The target is a DUF835 domain-containing protein from Halarchaeum.

Target sequence: MSADPVDDGAPLADLSAGSVALYTLPSGERPLSAIPRAGFENLLVLSTSADLERLERAVVERGGDPAHVGVVPVTGTTVDYDGALWTTERANPSDLTGISIRFSEAFAHVRPGVGWVVVDNLGVLSMYVSEERLFRFVESITSATRERNAHCVLAATEGVLGERTLARLEGLTDRTVSAR

Starting binder: QEIRLYVELEVDDDGEFKLTIKNEEGNKLKITNLDEAKEFVESAIDVLKEPIEKDPDNPEYKKRIKELREFLKILDEVEEDYNGGGGHYRIRIR

The two are predicted to dock like this:
């Protein structure tokens, strides 16, 4: 066993820059545990939760500096947040154009070779838009992160994506990783 | 671009909460934290603001809001003494 980056315990510690992972995790768990510590130096999260204070705490718990983490809140709920995370205005989860605009604004800060992009819950997005629209959106995100030579994590709870949706999404990724 | 959802709510013998939301395409969302379940439903209600503003006399949007609010009320009541009855609900989200 060499001195491999995976020894920091993060499931995606060995994900190469320019690569995309589909990360499946148990119900109730959050995908930030999959990100190596170095990933928090430049992180963009599309967050399907309006509770950004909880996200900030998760960043701190992982040893990250919230000032280096950008968030696009993707929620119908008003986001009332005045903390250290860098945030865009929220986007309506049924408005993929609006989400894409906010993503592009935040993505300007994602650095080649260093940056990580996390889509934190594909299951939530699939409840607001059709499979075809979801696929097109995810395709645009993954294309952008590959072109930037950044890391991309597409997160979903185990066993919740249908066979067709999962197969299409796997076609956009370099790795499928389970937390188990 | 309307997505119909089917919901199933369970509270097991240990009082553990599980909300399963399934769309017509076979994708599921499983939520085991009650606050997260309430957040999803509140977000779904708020997403309907724009369609209602554009078509305020459409009775279907009022019906959807009412159904979602009734479901949110059920979630508010789940915290204790909700005995493990499954239920199936249809909720339309735009």
């Amino acid at each position: 066993m060499s001195a491999d980056p995976v020894d920091d315990g993060a499931p995606l510690a060995d994900l190469s820059a320019g690569s995309v992972a589909l990360y499946t995790l148990p119900s109730g768990e959050r995908p930030l545990s999959a990100i190596p510590r170095a990933g928090f130096e430049n992180l963009l999260v599309l967050s399907t939760s309006a509770d950004l204070e909880r996200l900030e705490r998760a960043v701190v718990e992982r040893g990250g500096d919230p000032a280096h983490v950008g968030v696009v809140p993707v929620t119908g709920t008003t986001v009332d947040y005045d903390g250290a995370l860098w945030t865009t205005e929220r986007a309506n989860p049924s408005d993929l154009t609006g989400i894409s605009i906010r993503f592009s604004e935040a993505f300007a800060h994602v650095r080649p070779g260093v940056g990580w992009v996390v889509v934190d819950n594909l299951g939530v997005l699939s409840m607001y838009v059709s499979e075809e629209r979801l696929f097109r959106f995810v395709e645009s995100i993954t294309s952008a992160t590959r072109e930037r030579n950044a890391h991309c994590v597409l997160a979903a709870t185990e066993g919740v994506l249908g066979e067709r949706t999962l197969a299409r999404l796997e076609g956009l990724t370099d790795r499928t990783v389970s937390a188990r | 671009q309307e997505i119909r959802l089917y919901v199933e709510l369970e509270v097991d013998d240990d009082g553990e909460f599980k909300l399963t939301i399934k769309n017509e395409e076979g994708n599921k969302l499983k939520i085991t934290n009650l606050d997260e379940a309430k957040e999803f439903v509140e977000s779904a209600i708020d997403v309907l603001k724009e369609p209602i503003e554009k078509d305020p006399d459409n009775p279907e949007y009022k019906k959807r809001i009412k159904e979602l609010r009734e479901f949110l009320k059920i979630l508010d009541e789940v915290e204790e003494d909700y005995n493990g009855g499954g239920g199936h609900y249809r909720i339309r989200i735009r």

All structures here are computed, and every verdict on binding is a prediction drawn from a modeled interface, not a measurement.

The first mutant changes the binder at G26→N, E39→R and A44→V, and ranks about the same as the starting design, which remains the baseline. On the binder's first helix, E39 hydrogen-bonds to the target's S49 and the backbone of A50, while arginine gives up both and only grazes T77. V44 rests against the target's Y128, replacing a backbone hydrogen bond, and position 26 stays marginal. Gains and losses may simply cancel.

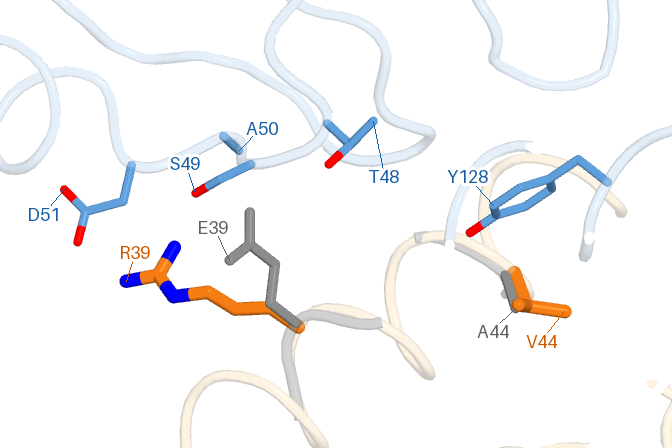
E39→R and A44→V near the target's S49, A50 and Y128, with old side chains in gray, new ones in orange and target residues in blue. Here and below, any dashes link polar atoms that lie close in one sampled model; the discussion ignores those that don't recur across predictions.

With K30→R and F40→Y, predicted affinity is lower, and the pair is dropped. The binder's K30 only skims the target, but F40, on the first helix, lies against the target's M127 and Y128. A hydroxyl could be awkward in such a greasy spot, though the mutant has no reliable modeled pose to confirm this.

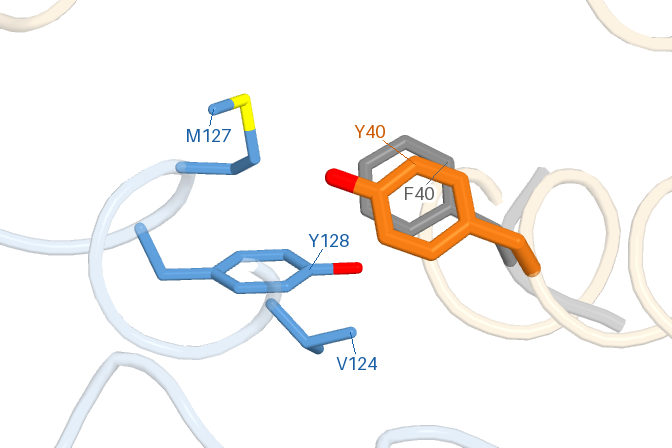
F40→Y with the target's V124, M127 and Y128.

I21→L and N23→T, both on the binder's second strand, rank worse and are discarded. In the baseline, I21 touches the target's M127 and N23 hydrogen-bonds to the backbone of S126. Threonine may be too short for that bond, but the model cannot place this mutant with confidence, so either change could be responsible.

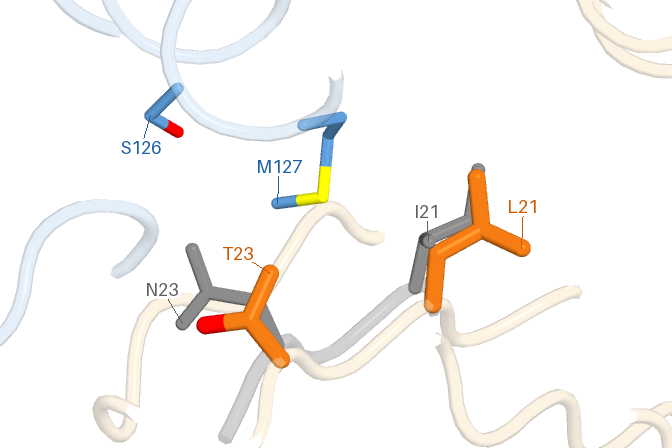
N23→T and I21→L beside the target's S126 and M127.

Combining I21→V with L29→F is computed to be unfavorable, so the baseline stands. The binder's L29, on the third strand, sits against the target's V124 and M127, sharing the methionine with I21. Valine removes a carbon while phenylalanine adds a rigid ring, which might crowd this patch. The resulting pose is too uncertain to say.

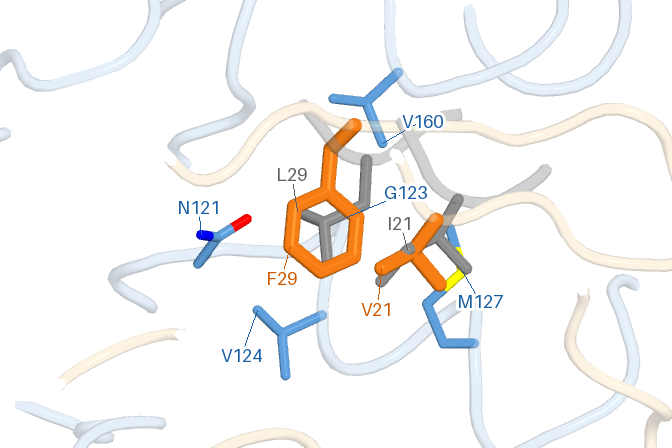
L29→F and I21→V with the target's G123, V124, M127 and V160.

The next mutant carries E36→D and P51→K. It ranks better and becomes the baseline. On the first helix, E36 forms salt bridges with the target's R30 and R54, and the shorter aspartate keeps the one to R54. K51 brushes the target's S94, where proline had no steady contact. These contacts don't explain the gain, though removing a proline may steady the helix.

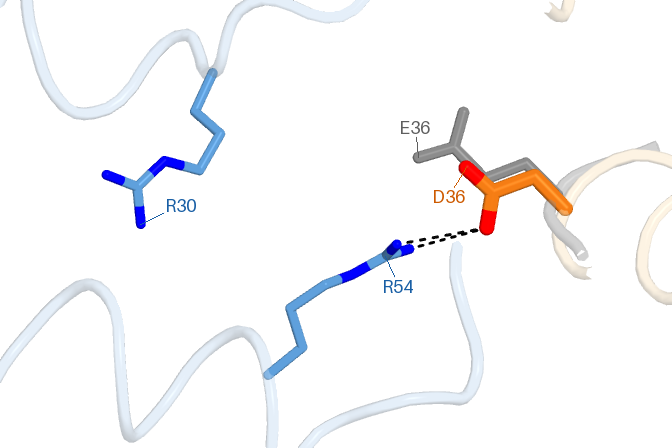
E36→D with the target's R30 and R54.

D36→N together with E39→M is expected to hurt badly, and neither is kept. The pair strips two negative charges from the first helix: one paired with the target's R54, the other on a side chain that bonds to S49 and A50. No dependable pose emerges. Since arginine at 39 was tolerated in another combination, the charge at 36 is the stronger suspect.

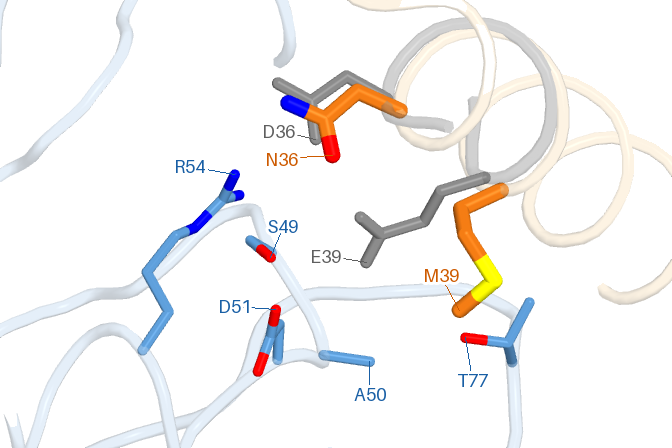
E39→M and D36→N, laid onto the earlier design's pose, near the target's S49, A50 and R54.

For E25→Q and K28→Q, the predicted effect is negative, and the baseline is unchanged. The binder's loop residue E25 sits near the target's E131, and glutamine removes that like-charge pairing while keeping the hydrogen bond to its backbone. Q28 retains the backbone bond to the target's V160, but both it and the binder's K30 stop packing there. That loss may outweigh any relief from repulsion.

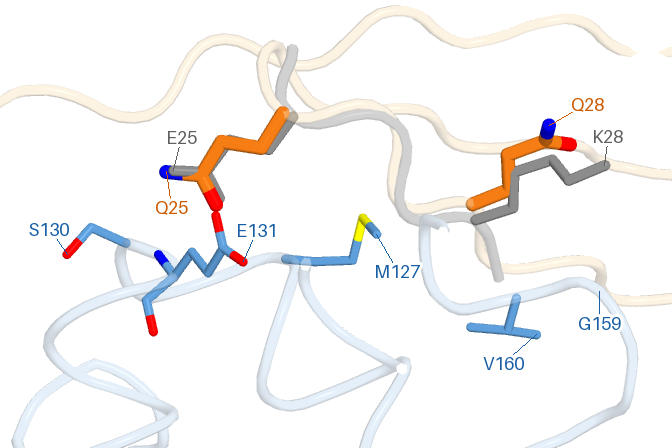
K28→Q and E25→Q with the target's S130, E131 and V160.

I3→L and K63→Y give higher predicted affinity, and both are carried forward. Near the binder's N-terminus, I3 leans on the target's V129 and S130, whereas leucine makes only glancing contact with them and S126. Position 63, on the second helix, has no steady contact with the target in either form. The contacts offer no clear reason for the improvement.

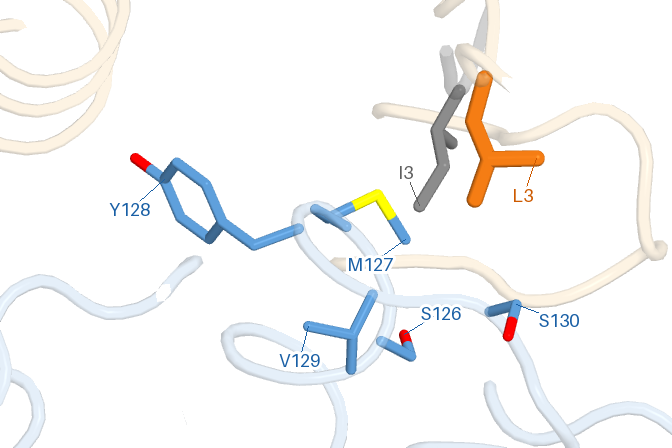
I3→L near the target's S126, Y128, V129 and S130.

Adding E39→D and A44→L is computed to be favorable, making this the new baseline. D39 loses the hydrogen bond to the target's S49 but still rests against it and bonds to the backbone of A50. L44 keeps its backbone bond to the target's Y128. Elsewhere, the binder's L3 settles onto Y128 and L29 reaches V160, while N27 loses its hold on S126 and T165. A shift toward hydrophobic packing may account for the gain.

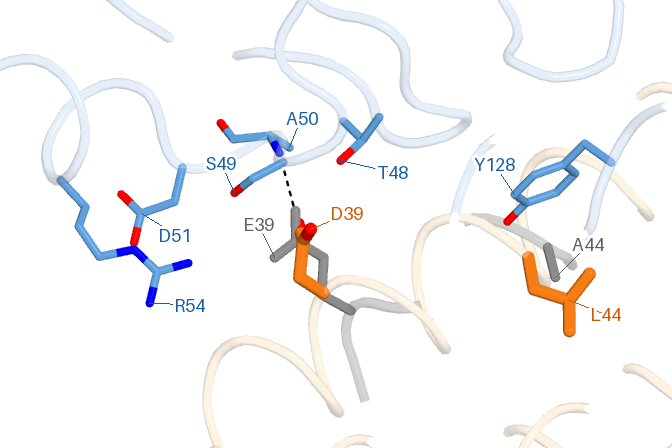
E39→D and A44→L with the target's S49, A50 and Y128.

The triple mutant L3→A, F40→E and K51→L ranks far worse and is set aside. In the baseline, L3 lies on the target's Y128, F40 spans V124, M127 and Y128, and K51 has no lasting contact. There is no trustworthy pose for the mutant, but shrinking one hydrophobic residue and putting a charge in place of another plausibly spoils this nonpolar patch.

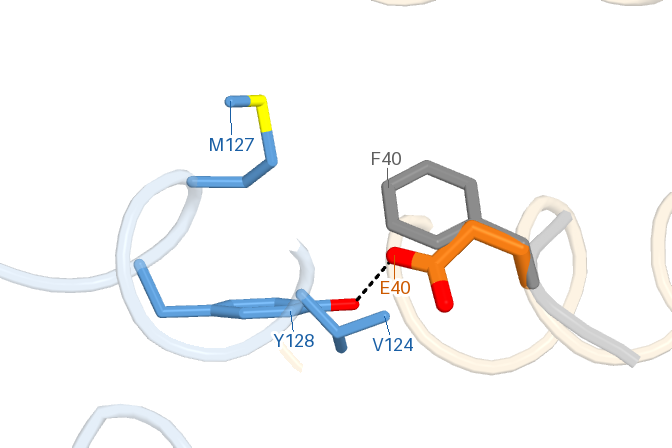
F40→E with the target's V124, M127 and Y128.

With E25→D, L44→I and V47→A, predicted affinity is much lower, so the baseline holds. D25 keeps the bond to the target's E131 backbone, and the nearby like charge, but loses the packing against S130 and E131. I44 trades its backbone bond to the target's Y128 for packing, and A47 no longer covers P93 and Y128 as valine did. The binder's D39 also switches from S49 and A50 to T75 and T77. Shorter side chains at 25 and 47 may leave gaps.

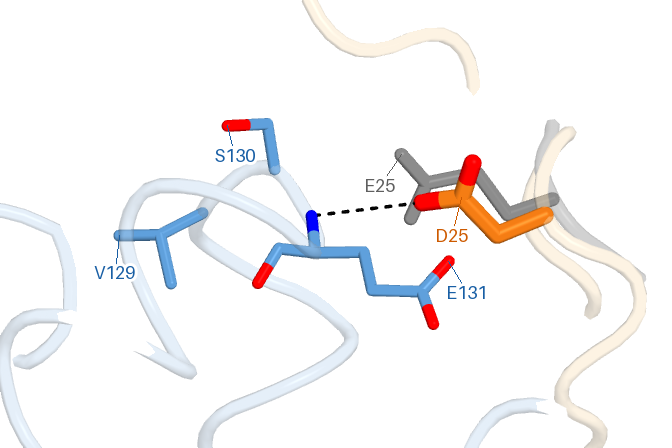
E25→D beside the target's V129, S130 and E131.

I21→M and D39→L have a strongly negative predicted effect and are not retained. M21 makes only faint contact with the target's M127, where isoleucine fit snugly. L39 cannot hydrogen-bond to the target's A50 backbone, and it leaves S49 too. The binder's L3 and L29 also lose Y128 and V160, respectively. Because the earlier arginine mutant shed the same contacts at 39 without a net penalty, the looser hydrophobic packing may matter as well.

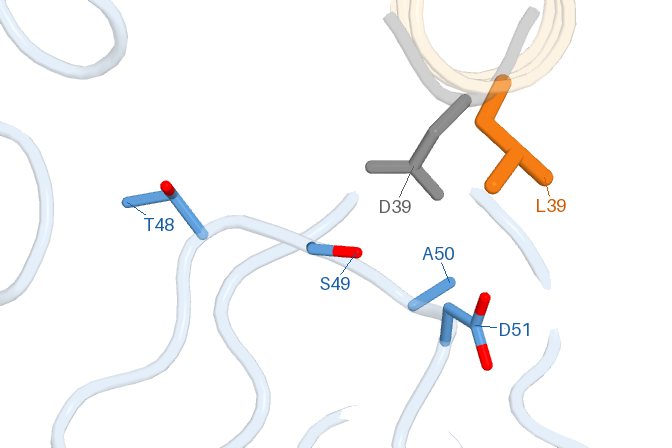
D39→L near the target's T48, S49, A50 and D51.

N27→K with L44→E is expected to hurt, and the baseline stays. On the third strand, N27 touches the target's L161 and bonds to the backbone of G162, but lysine lies against S126 and M127 instead. The binder's K28 loses its backbone bond to V160. E44 hydrogen-bonds to the target's Y128, yet holding a charge beside that hydrophobic patch may cost more than the bond returns.

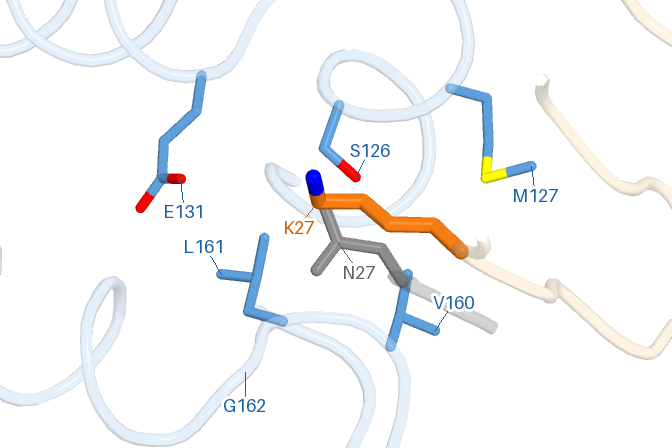
N27→K with the target's S126, M127, L161 and G162.

A mutant with E2→D and L29→S ranks much worse and is dropped. Position 2 has no steady contact before or after. L29, however, reaches the target's V124, M127 and V160, and the small, polar serine keeps only V124. The binder's D39 also comes away from S49 and A50. Lost hydrophobic coverage at 29 is the likeliest cause.

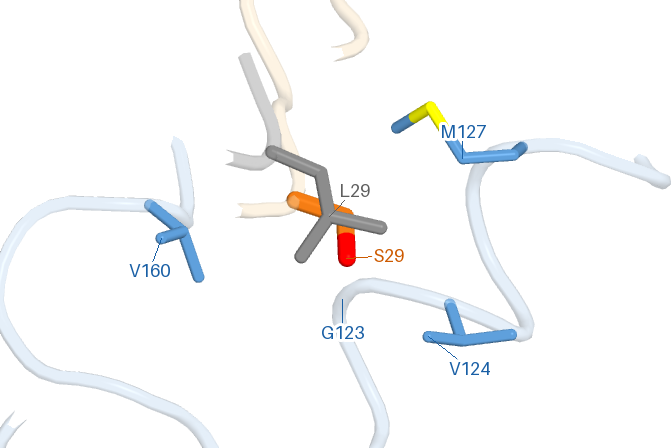
L29→S with the target's G123, V124, M127 and V160.

For D13→K, N27→L and E42→Q, the predicted effect is positive, and all three join the baseline. L27 gives up the hydrogen bond to the target's G162 backbone but stays against L161, a natural partner for leucine. K13 makes no steady contact, and Q42, like the glutamate before it, only grazes the target's T77. The binder's S43 swaps a bond to Y128 for one to T75, D46 gains one to T77, and K28 loses its backbone bond to V160. No single mutation can claim the credit.

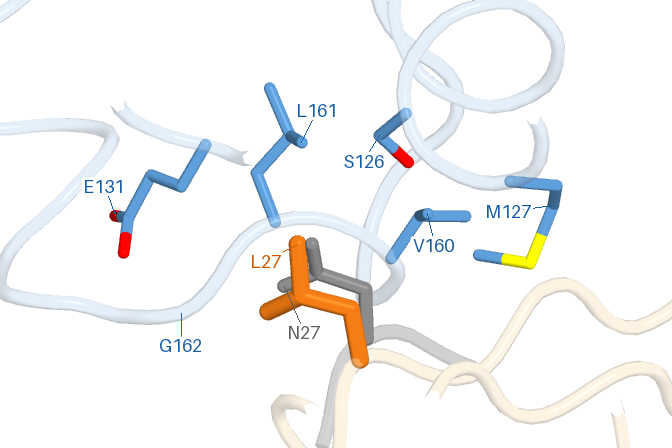
N27→L near the target's V160, L161 and G162.

I21→V and D76→K leave predicted affinity about level, so the baseline is kept. Valine still sits against the target's M127, and position 76, on the binder's second helix, forms no regular contact either way. In hindsight, this points to L29→F as the problem in the earlier valine mutant, although the baseline has changed since then.

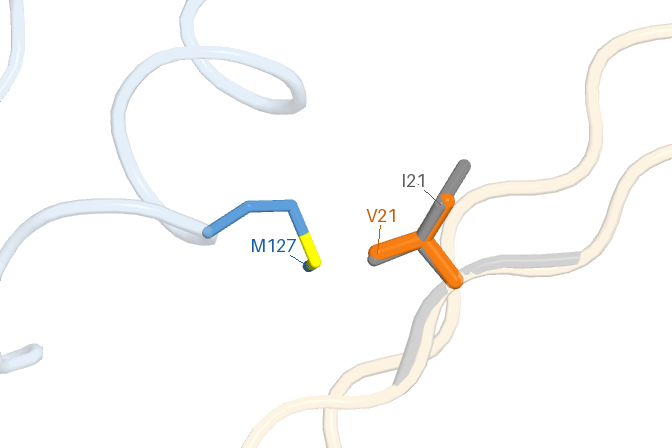
I21→V beside the target's M127.

L3→F and Q42→H are computed to be strongly unfavorable, and both are discarded. The binder's L3 rests on the target's Y128, but phenylalanine finds no stable contact at all. H42 remains at the fringe of T77, and the binder's D39 gains a hydrogen bond to S49. The loss at position 3 is the more visible explanation, suggesting that a bulky ring does not fit where leucine does.

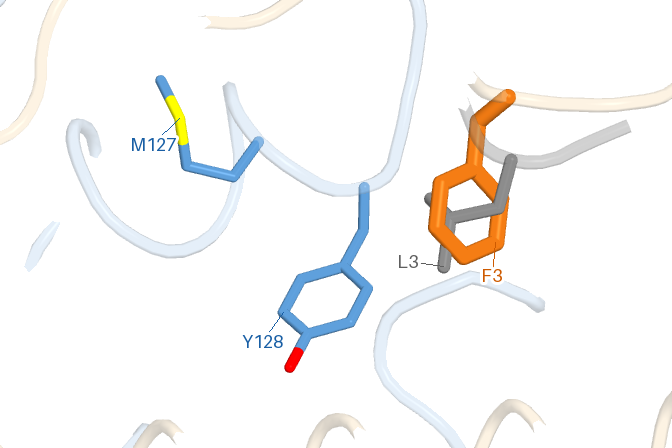
L3→F with the target's M127 and Y128.

With I21→V and K22→Q, the ranking is essentially unchanged, and the baseline stays in place. V21 again preserves the packing against the target's M127, which position 22 only brushes as either lysine or glutamine. This second-strand site appears to accept both isoleucine and valine.

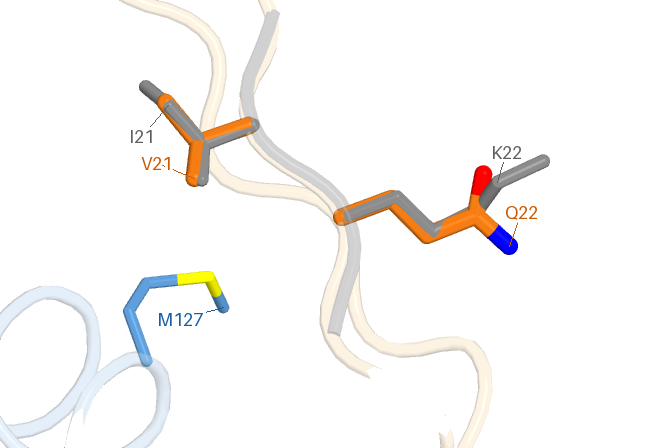
I21→V and K22→Q beside the target's M127.

The best design carries I3→L, D13→K, N27→L, E36→D, E39→D, E42→Q, A44→L, P51→K and K63→Y. It ranks far better than the start, and its interface is predicted with confidence.

Final binder: QELRLYVELEVDKDGEFKLTIKNEEGLKLKITNLDDAKDFVQSLIDVLKEKIEKDPDNPEYKYRIKELREFLKILDEVEEDYNGGGGHYRIRIR

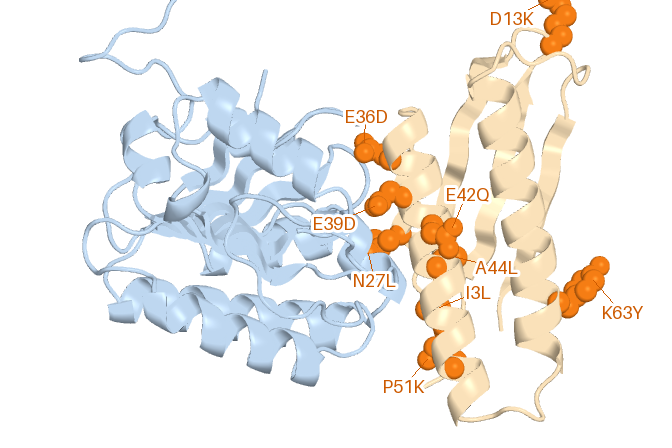
The whole final complex, with the target in pale blue, the binder in pale orange and side chains that differ from the start as orange spheres.

The predictions favor a binder that covers the target's V124, M127 and Y128 with well-fitted hydrophobic side chains. That means leucine at binder positions 3, 5, 29 and 44, isoleucine or valine at 21, phenylalanine at 40 and valine at 47. L27 extends this surface to the target's L161.

Around that patch, they favor polar partners. The binder's D36 pairs with the target's R30 and R54, and E50 with R90. N23, E25 and D39 hydrogen-bond to the target's backbone at S126, E131 and A50, while S43 and D46 engage the loop from T75 to T77.

Most mutations were tested in groups, so the warnings are inferences. The predictions argue against aromatic rings at binder positions 3 and 29, small side chains at 3, 29 and 47, polar or charged replacements at 40 and 44, and removing the negative charge at 36.